# Antibody variants against an archaeal AMMECR1 domain-containing protein

A tyrosine on a helix, with a glutamate on one side and an arginine and a tryptophan on the other, marks this site on an archaeal AMMECR1 domain-containing protein. The binder is an antibody Fv, numbered sequentially along each chain.

Target sequence: MSDTKEYPSQIKVGRDGLIVKHGFNSGLLLPQVPVEYRWTEEEFLGYTCEKAGLPKDCWRDKETQVQKFEGIVFKEETPKGKVVRE

Starting design: VH: QVQLQQSGPRLVRPSQTLSLTCAISGDSVSKLLLAWSWIRQSPSRGLEWLGRTFRSSRWVNDYAVSVKSRITVNPDTSRNQFTLQLNSVTPEDTALYYCARSSPDFFEESNAFSYWGQGTLVTVSS VL: QSALTQPASVSGSPGQSITISCTGTSSIPDDYFVPSWYQQHPDKAPKVLLYEVSKRASGVSSRFSGSKSGNTASLTISGLQAEDQADYHCSSRLDSYTFVFGGGTKLTVL

In silico complex, binder last:
């Protein structure tokens, strides 16, 4: 299991989108968003948490689900991707 | 409620700098993840997105290739506004200029220009 | 020429449905072709109708709908009304940083 400290190294701005879920909160950001905003991988994780209505550091919490996916997510599907957690 | 109010001169001589201001109420120019754009409209070219400024971890600017060498868009946090400067204007720059607010996929109306100023018709003529 | 092509004009009768197309050139990567649509009445600023291809902006009638197939997006207006007579513009990202508008379509309601 990956340590949450390793999450920034396991994702890639420009390749990956992110989904963050914790309880009733969830949020999704597409791969192009962090490129547009010139974010680092750590910033991308933090802003995906904020998209979910969670604190920026929510991805460090073991109970938070962090998933990555490639490409654009259309409509009703949840993208298939690696679960990034400890 | 968010409102964008434009001001600036309506006549500019060729080779001078066109300067316009967009004052924001009901929102903050420095609000993270919102972008503040200038868009112009002319009969020959329709709507043209010119450029934007926005706050991320720092202030960022993006400009359309067609005007990139001549354009500057600046925020003014103390007055809660942003400005357009377009250098070395020619009669081809005559257009109705709009300011507009947008956001990426972060907010509901992502990548859409959801709020617009009323427009300022700028004529470039000697 | 814009990277987004729209017909210059379309027309329809009250009560009918019409469709306005917006076609991106191959220079727009598929990932960035996610058009938005704007309605503009004479002497007014544009007003957003749809974003993310098909999502309606707040307060927009369900008579307006959107779709996309390949590099072509469509705005469909059903149950045409006189007040729908306006110019319609599509927009999309051109790349990660910049945007483009189509040339616009004048809708006449006869």

All structures here are computed, and gains and losses reflect predicted interface quality rather than measured affinity.

At the start, heavy-chain Leu33, Phe54, Ser56 and Pro104 surround that tyrosine, target Tyr37. Heavy-chain Arg52 and light-chain Arg93 form salt bridges with target Glu36, and heavy-chain Asp62 pairs with target Arg38. Each round edits the best design so far, called the parent, and is judged against it.

1. Heavy-chain Pro104, in CDR-H3, rests against target Tyr37. What does leucine in its place do? Prediction: a gain, and this variant becomes the parent. Leu104 keeps the contact and also reaches target Val33 and Glu36, probably because a longer nonpolar side chain covers more of the helix. The pose shifts, and heavy-chain Leu33 trades its packing against target Tyr37 and Trp39 for Leu29 and Val33.

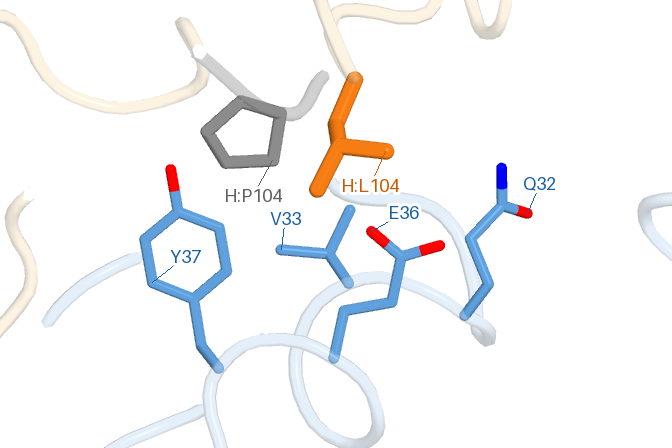
Leucine (orange) in place of heavy-chain Pro104 (gray), with target Gln32, Val33, Glu36 and Tyr37 (blue). These views use one predicted model apiece and draw its polar contacts as dashes; the text follows the consensus of the predictions, so the two can differ.

2. What follows from leucine in place of heavy-chain Ser56, which lies against target Tyr37, and phenylalanine in place of light-chain Tyr32, which has no lasting contact? Prediction: a large loss. The model cannot place the binder reliably. Leucine may crowd CDR-H2 against the target, though either edit could be responsible.

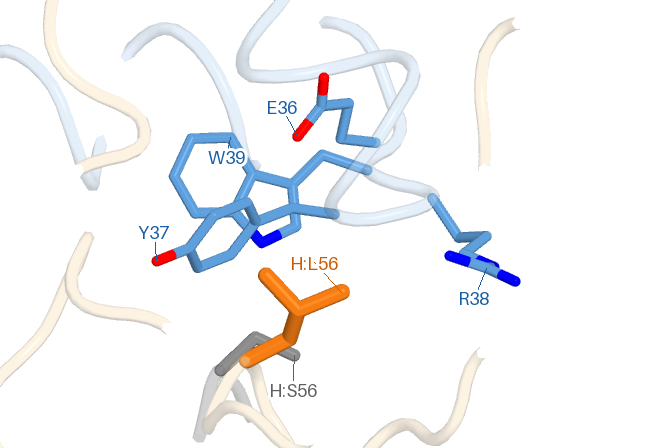
Leucine in place of heavy-chain Ser56, laid onto the parent's pose beside target Glu36, Tyr37, Arg38 and Trp39.

3. Light-chain Asp31 grazes target Ile72, while light-chain Tyr97 lies along target Glu36 and Arg38. How does the design fare with threonine in place of Asp31 and asparagine in place of Tyr97? Prediction: the loss is large, and no dependable pose emerges. A small amide plausibly cannot cover those long charged side chains as an aromatic ring does.

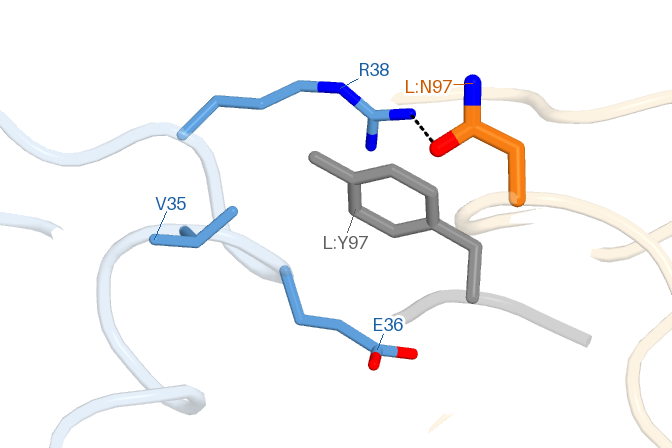
Asparagine in place of light-chain Tyr97, near target Val35, Glu36 and Arg38.

4. In CDR-L3, light-chain Ser96 brushes target Val35 and Glu36, beside Tyr97 on target Glu36 and Arg38. What about arginine in place of Ser96 and leucine in place of Tyr97? Prediction: a loss. Arg96 meets target Val35, but Leu97 only skims Arg38 and leaves Glu36. As in round 3, the missing ring is a likely cause.

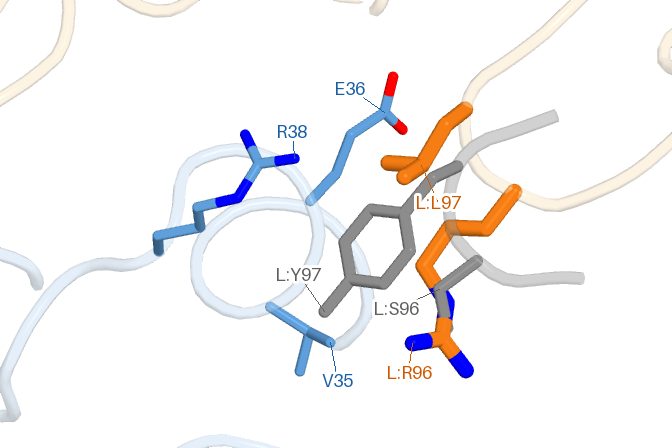
Arginine and leucine in place of light-chain Ser96 and Tyr97, with target Val35, Glu36 and Arg38.

5. Heavy-chain Phe107 grazes target Leu28, light-chain Asp31 grazes target Ile72, and light-chain Val34 sits against target Phe74. What happens with valine in place of Phe107, isoleucine in place of Asp31 and leucine in place of Val34? Prediction: together they bring a loss. Ile31 contacts target Gln32 and Ile72, but Val107 and Leu34 find no regular partner. The pose shifts and heavy-chain Leu32 leaves target Trp39 and Tyr47, which may outweigh the new packing.

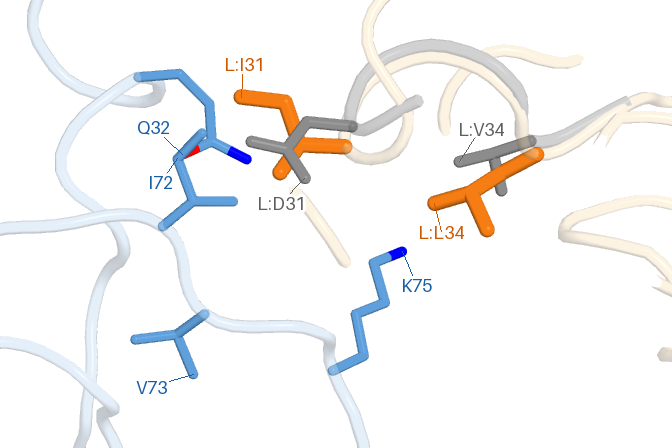
Isoleucine and leucine in place of light-chain Asp31 and Val34, with the parent laid onto the new pose near target Gln32, Ile72, Val73 and Lys75.

6. Heavy-chain Phe54 presses on target Tyr37, and light-chain Tyr32 has no stable target partner. What comes of tyrosine in place of Phe54 and lysine in place of Tyr32? Prediction: a large loss, with the pose left uncertain. The added hydroxyl might be costly to bury, or lysine might disturb CDR-L1, but there are no contacts to decide between them.

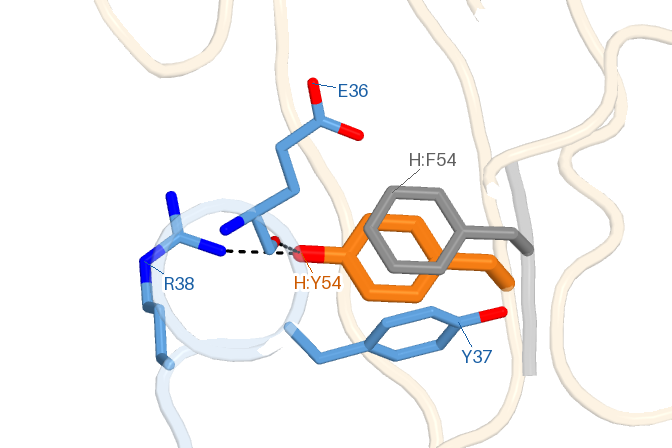
Tyrosine in place of heavy-chain Phe54, beside target Glu36, Tyr37 and Arg38.

7. Heavy-chain Leu104 covers target Val33, Glu36 and Tyr37, light-chain Val53 makes no consistent contact, and light-chain Arg93 pairs with target Glu36. What is the effect of methionine in place of Leu104, serine in place of Val53 and phenylalanine in place of Arg93? Prediction: the result is a loss. Met104 misses target Val33, Ser53 just reaches target Phe74, and Phe93 lies against target Gln32 and Glu36. The broken salt bridge and thinner cover on Val33 may both contribute.

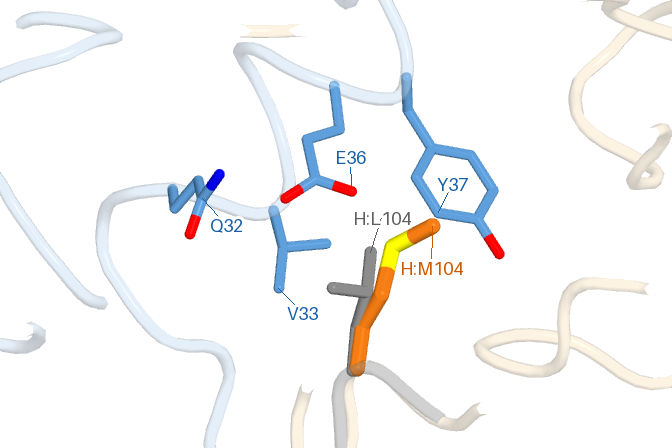
Methionine in place of heavy-chain Leu104, with target Gln32, Val33, Glu36 and Tyr37.

8. The backbone of heavy-chain Ser57 hydrogen-bonds to target Tyr47, light-chain Asp31 skims target Ile72, and light-chain Tyr32 lacks a steady partner. How do tyrosine in place of Ser57, methionine in place of Asp31 and phenylalanine in place of Tyr32 fare? Prediction: a large loss, without a trustworthy pose. A ring at position 57 may not fit. However, rounds 2 and 6 also replace light-chain Tyr32, so that residue could have an indirect role.

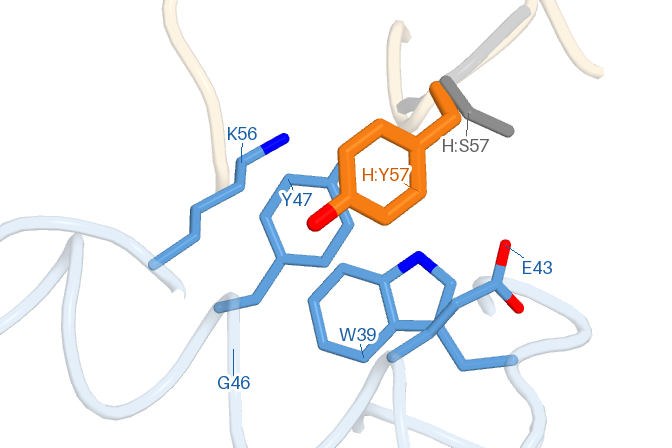
Tyrosine in place of heavy-chain Ser57, laid onto the parent's pose near target Trp39, Glu43 and Tyr47.

9. Heavy-chain Phe54 and Ser56 both touch target Tyr37, and heavy-chain Phe106 spans target Leu28, Leu30 and Pro79. What about methionine in place of Phe54, glycine in place of Ser56 and serine in place of Phe106? Prediction: a large gain, and all three edits carry forward. Met54 contacts target Glu36 and Tyr37, the Gly56 backbone hydrogen-bonds to target Tyr47, and Ser106 keeps only target Leu30. Heavy-chain Arg55 adds a backbone hydrogen bond to target Tyr37 and a salt bridge to Glu50. A slimmer, more flexible CDR-H2 may settle closer, though no edit is tested alone.

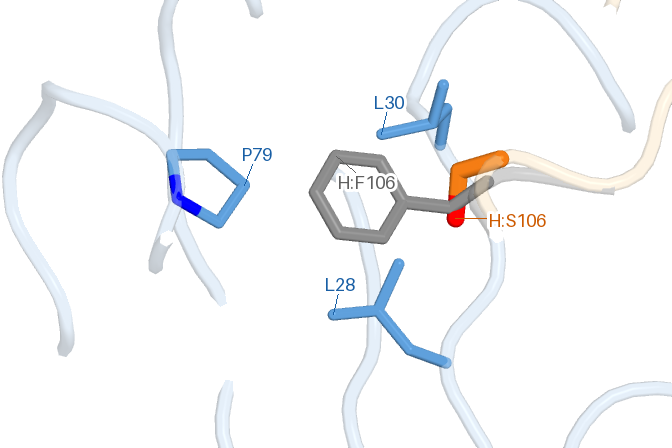
Serine in place of heavy-chain Phe106, with target Leu28, Leu30 and Pro79.

10. Heavy-chain Leu32 nestles against target Trp39, Tyr47 and Glu50, and heavy-chain Val60 against target Tyr37 and Arg38. What do glutamate in place of Leu32 and tyrosine in place of Val60 bring? Prediction: a large loss, and the binder's placement becomes unreliable. Glutamate would put a negative charge among aromatic rings and beside another acid, while tyrosine may overfill valine's space.

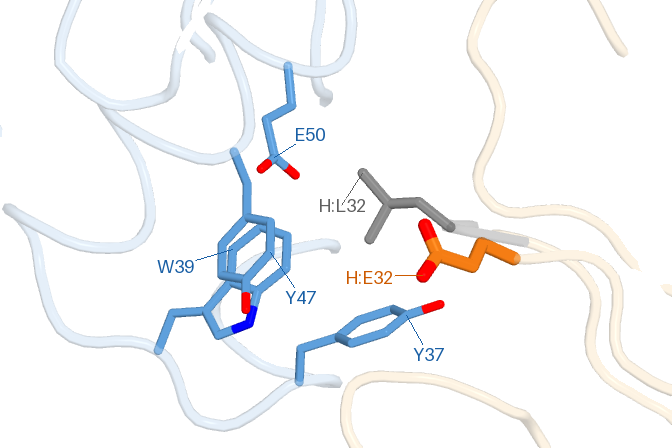
Glutamate in place of heavy-chain Leu32, near target Tyr37, Trp39, Tyr47 and Glu50.

11. Light-chain Lys55, in CDR-L2, has no persistent target contact. What does arginine in its place do? Prediction: essentially no change, so the parent stays. Arginine keeps the charge and likewise finds no partner, which probably explains the result.

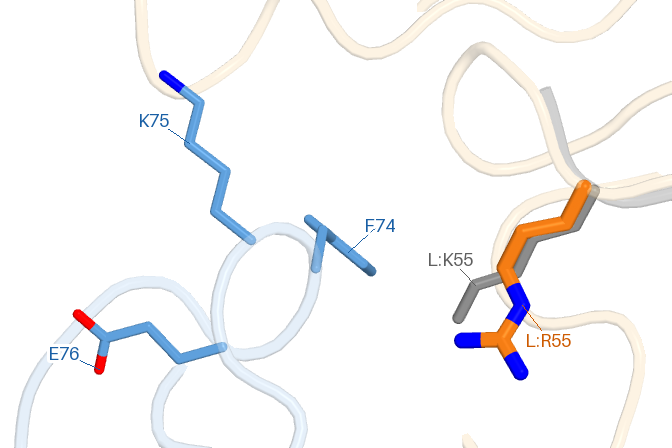
Arginine in place of light-chain Lys55, with target Phe74, Lys75 and Glu76.

12. Heavy-chain Arg55 bonds through its backbone to target Tyr37 and pairs with Glu50, but lies near the target's positive Lys56. Heavy-chain Ser110 has no regular contact. What follows from tyrosine in place of each? Prediction: a gain, making this the new parent. Tyr55 only brushes target Tyr37, whereas Tyr110 lies against target Leu30 and Gln32 and hydrogen-bonds to the latter. The heavy-chain Gly56 backbone now bonds to target Trp39, and heavy-chain Arg58 pairs with target Glu43. These additions, perhaps with relief of charge repulsion, seem to outweigh the lost salt bridge.

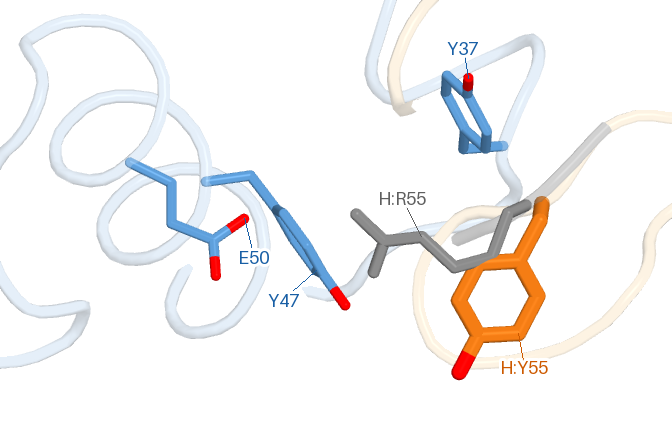
Tyrosine in place of heavy-chain Arg55, with target Tyr37, Tyr47 and Glu50.

13. In the heavy chain, Met54 touches target Glu36 and Tyr37, Tyr55 grazes target Tyr37, and Gly56 bonds to target Trp39. What happens with isoleucine in place of Met54, leucine in place of Tyr55 and serine in place of Gly56? Prediction: the loss is large. Ile54 gives up target Glu36, Leu55 remains marginal, and Ser56 contacts target Tyr37, Trp39 and Tyr47, hydrogen-bonding to Trp39. Heavy-chain Ser57 and Leu104 lose packing against target Tyr47 and Val33 respectively, suggesting that a side chain at 56 displaces other contacts.

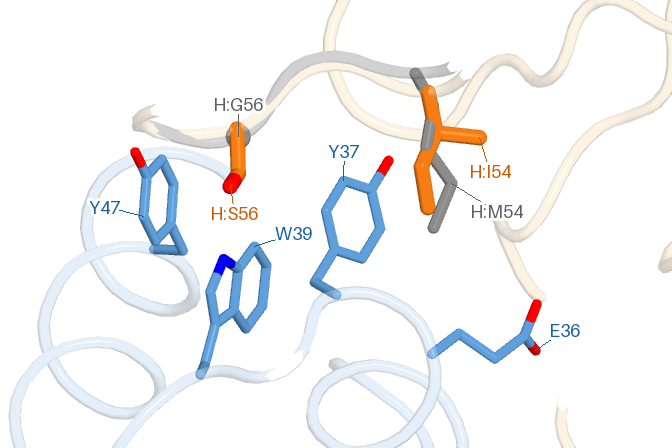
Serine and isoleucine in place of heavy-chain Gly56 and Met54, with target Glu36, Tyr37, Trp39 and Tyr47.

14. What comes of aspartate in place of heavy-chain Tyr55, which only skims target Tyr37? Prediction: about level, and the parent is kept. Asp55 makes the same faint contact, while the heavy-chain Gly56 backbone switches from target Trp39 to Tyr47. The ring seems dispensable, so round 12's predicted gain more likely comes from adding Tyr110 or removing Arg55.

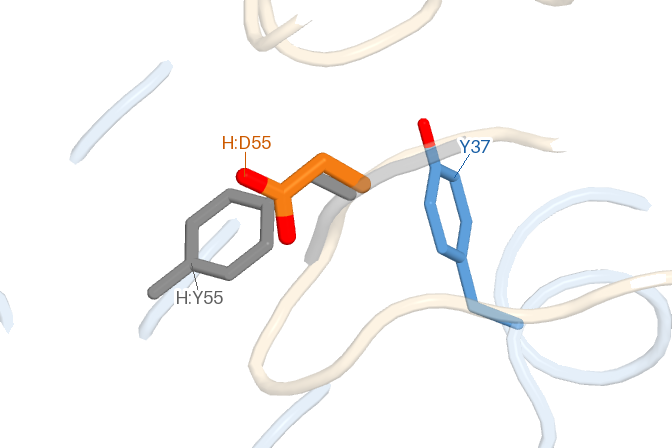
Aspartate in place of heavy-chain Tyr55, beside target Tyr37.

15. Heavy-chain Gly56 bonds to target Trp39, heavy-chain Asn111 brushes target Glu36, and light-chain Tyr97 covers target Val35, Glu36 and Arg38. How do valine in place of Gly56, arginine in place of Asn111 and methionine in place of Tyr97 fare? Prediction: a large loss, even though Arg111 forms a salt bridge with target Glu36 and Met97 retains the tyrosine's partners. Val56 meets target Tyr37, Trp39 and Tyr47, and heavy-chain Ser57 and Leu104 lose the same packing as in round 13. Crowding at 56 is again plausible, as is a cost for removing the ring at 97.

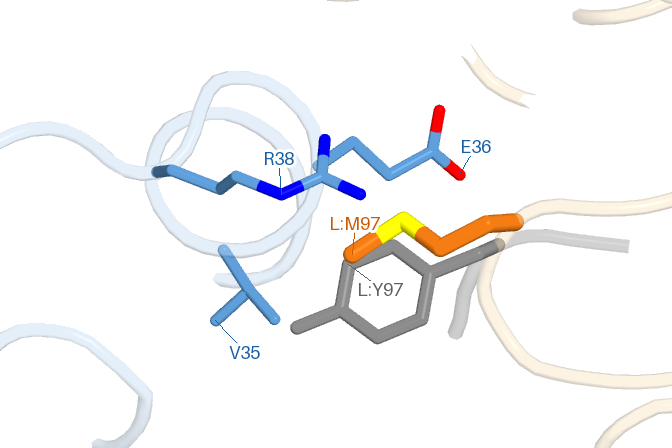
Methionine in place of light-chain Tyr97, with target Val35, Glu36 and Arg38.

16. In the heavy chain, Gly56 bonds to target Trp39, Phe107 grazes target Lys51, and Tyr110 engages target Leu30 and Gln32. What about glutamate in place of Gly56, tyrosine in place of Phe107 and leucine in place of Tyr110? Prediction: a loss. Glu56 lies against target Tyr37, Trp39 and Tyr47, hydrogen-bonding to Tyr47. Tyr107 skims target Leu28 and Lys51, and Leu110 keeps only target Leu30. Heavy-chain Ser57 and Arg58 let go of target Tyr47 and Glu43, so a disturbed CDR-H2 and the lost bond to target Gln32 are both likely costs.

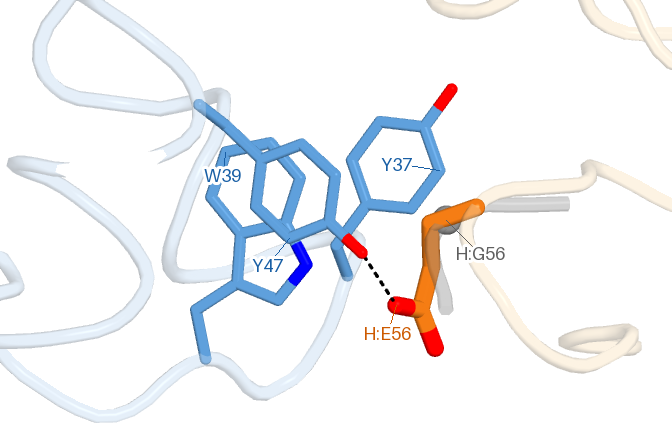
Glutamate in place of heavy-chain Gly56, with target Tyr37, Trp39 and Tyr47.

The round 12 variant ranks highest, with a large predicted gain over the start and a confidently modelled interface. It carries heavy-chain Met54, Tyr55, Gly56, Leu104, Ser106 and Tyr110, with the light chain unchanged.

Final design: VH: QVQLQQSGPRLVRPSQTLSLTCAISGDSVSKLLLAWSWIRQSPSRGLEWLGRTMYGSRWVNDYAVSVKSRITVNPDTSRNQFTLQLNSVTPEDTALYYCARSSLDSFEEYNAFSYWGQGTLVTVSS VL: QSALTQPASVSGSPGQSITISCTGTSSIPDDYFVPSWYQQHPDKAPKVLLYEVSKRASGVSSRFSGSKSGNTASLTISGLQAEDQADYHCSSRLDSYTFVFGGGTKLTVL

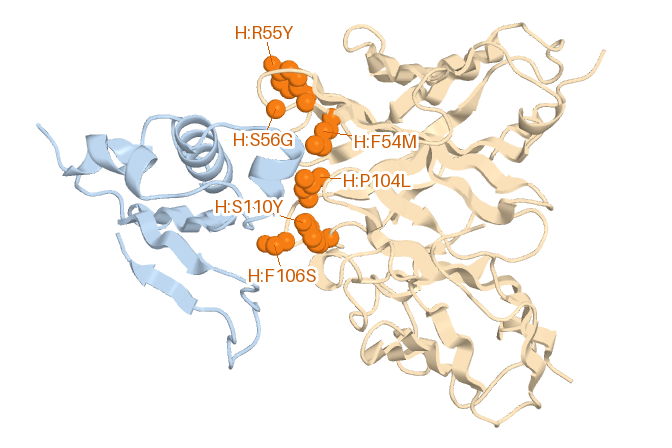
The final complex, with the target pale blue, the binder pale orange and side chains that differ from the start as orange spheres.

Against this target, the predictions favor nonpolar cover for Tyr37, Trp39 and Tyr47, supplied by heavy-chain Leu32, Met54, Val60 and Leu104. Of these, only Leu104 has a predicted gain shown in isolation. They also favor glycine at heavy-chain 56, where the CDR-H2 backbone hydrogen-bonds to the target's aromatic side chains. Tyrosine appears to suit light-chain 97, over target Val35, Glu36 and Arg38, and heavy-chain 110, over target Leu30 and Gln32.

Around this patch, the favored design matches charges. Heavy-chain Arg52 and light-chain Arg93 meet target Glu36, while heavy-chain Arg58, Asp62 and Asp105 meet target Glu43, Arg38 and Lys51 respectively. Position 55 in each chain tolerates the single edit tried there.

Although the evidence comes from combined edits, the predictions argue against a side chain at heavy-chain 56, an acid at heavy-chain 32, bulky rings at heavy-chain 57 or 60, and replacing light-chain Tyr32, Arg93 or Tyr97.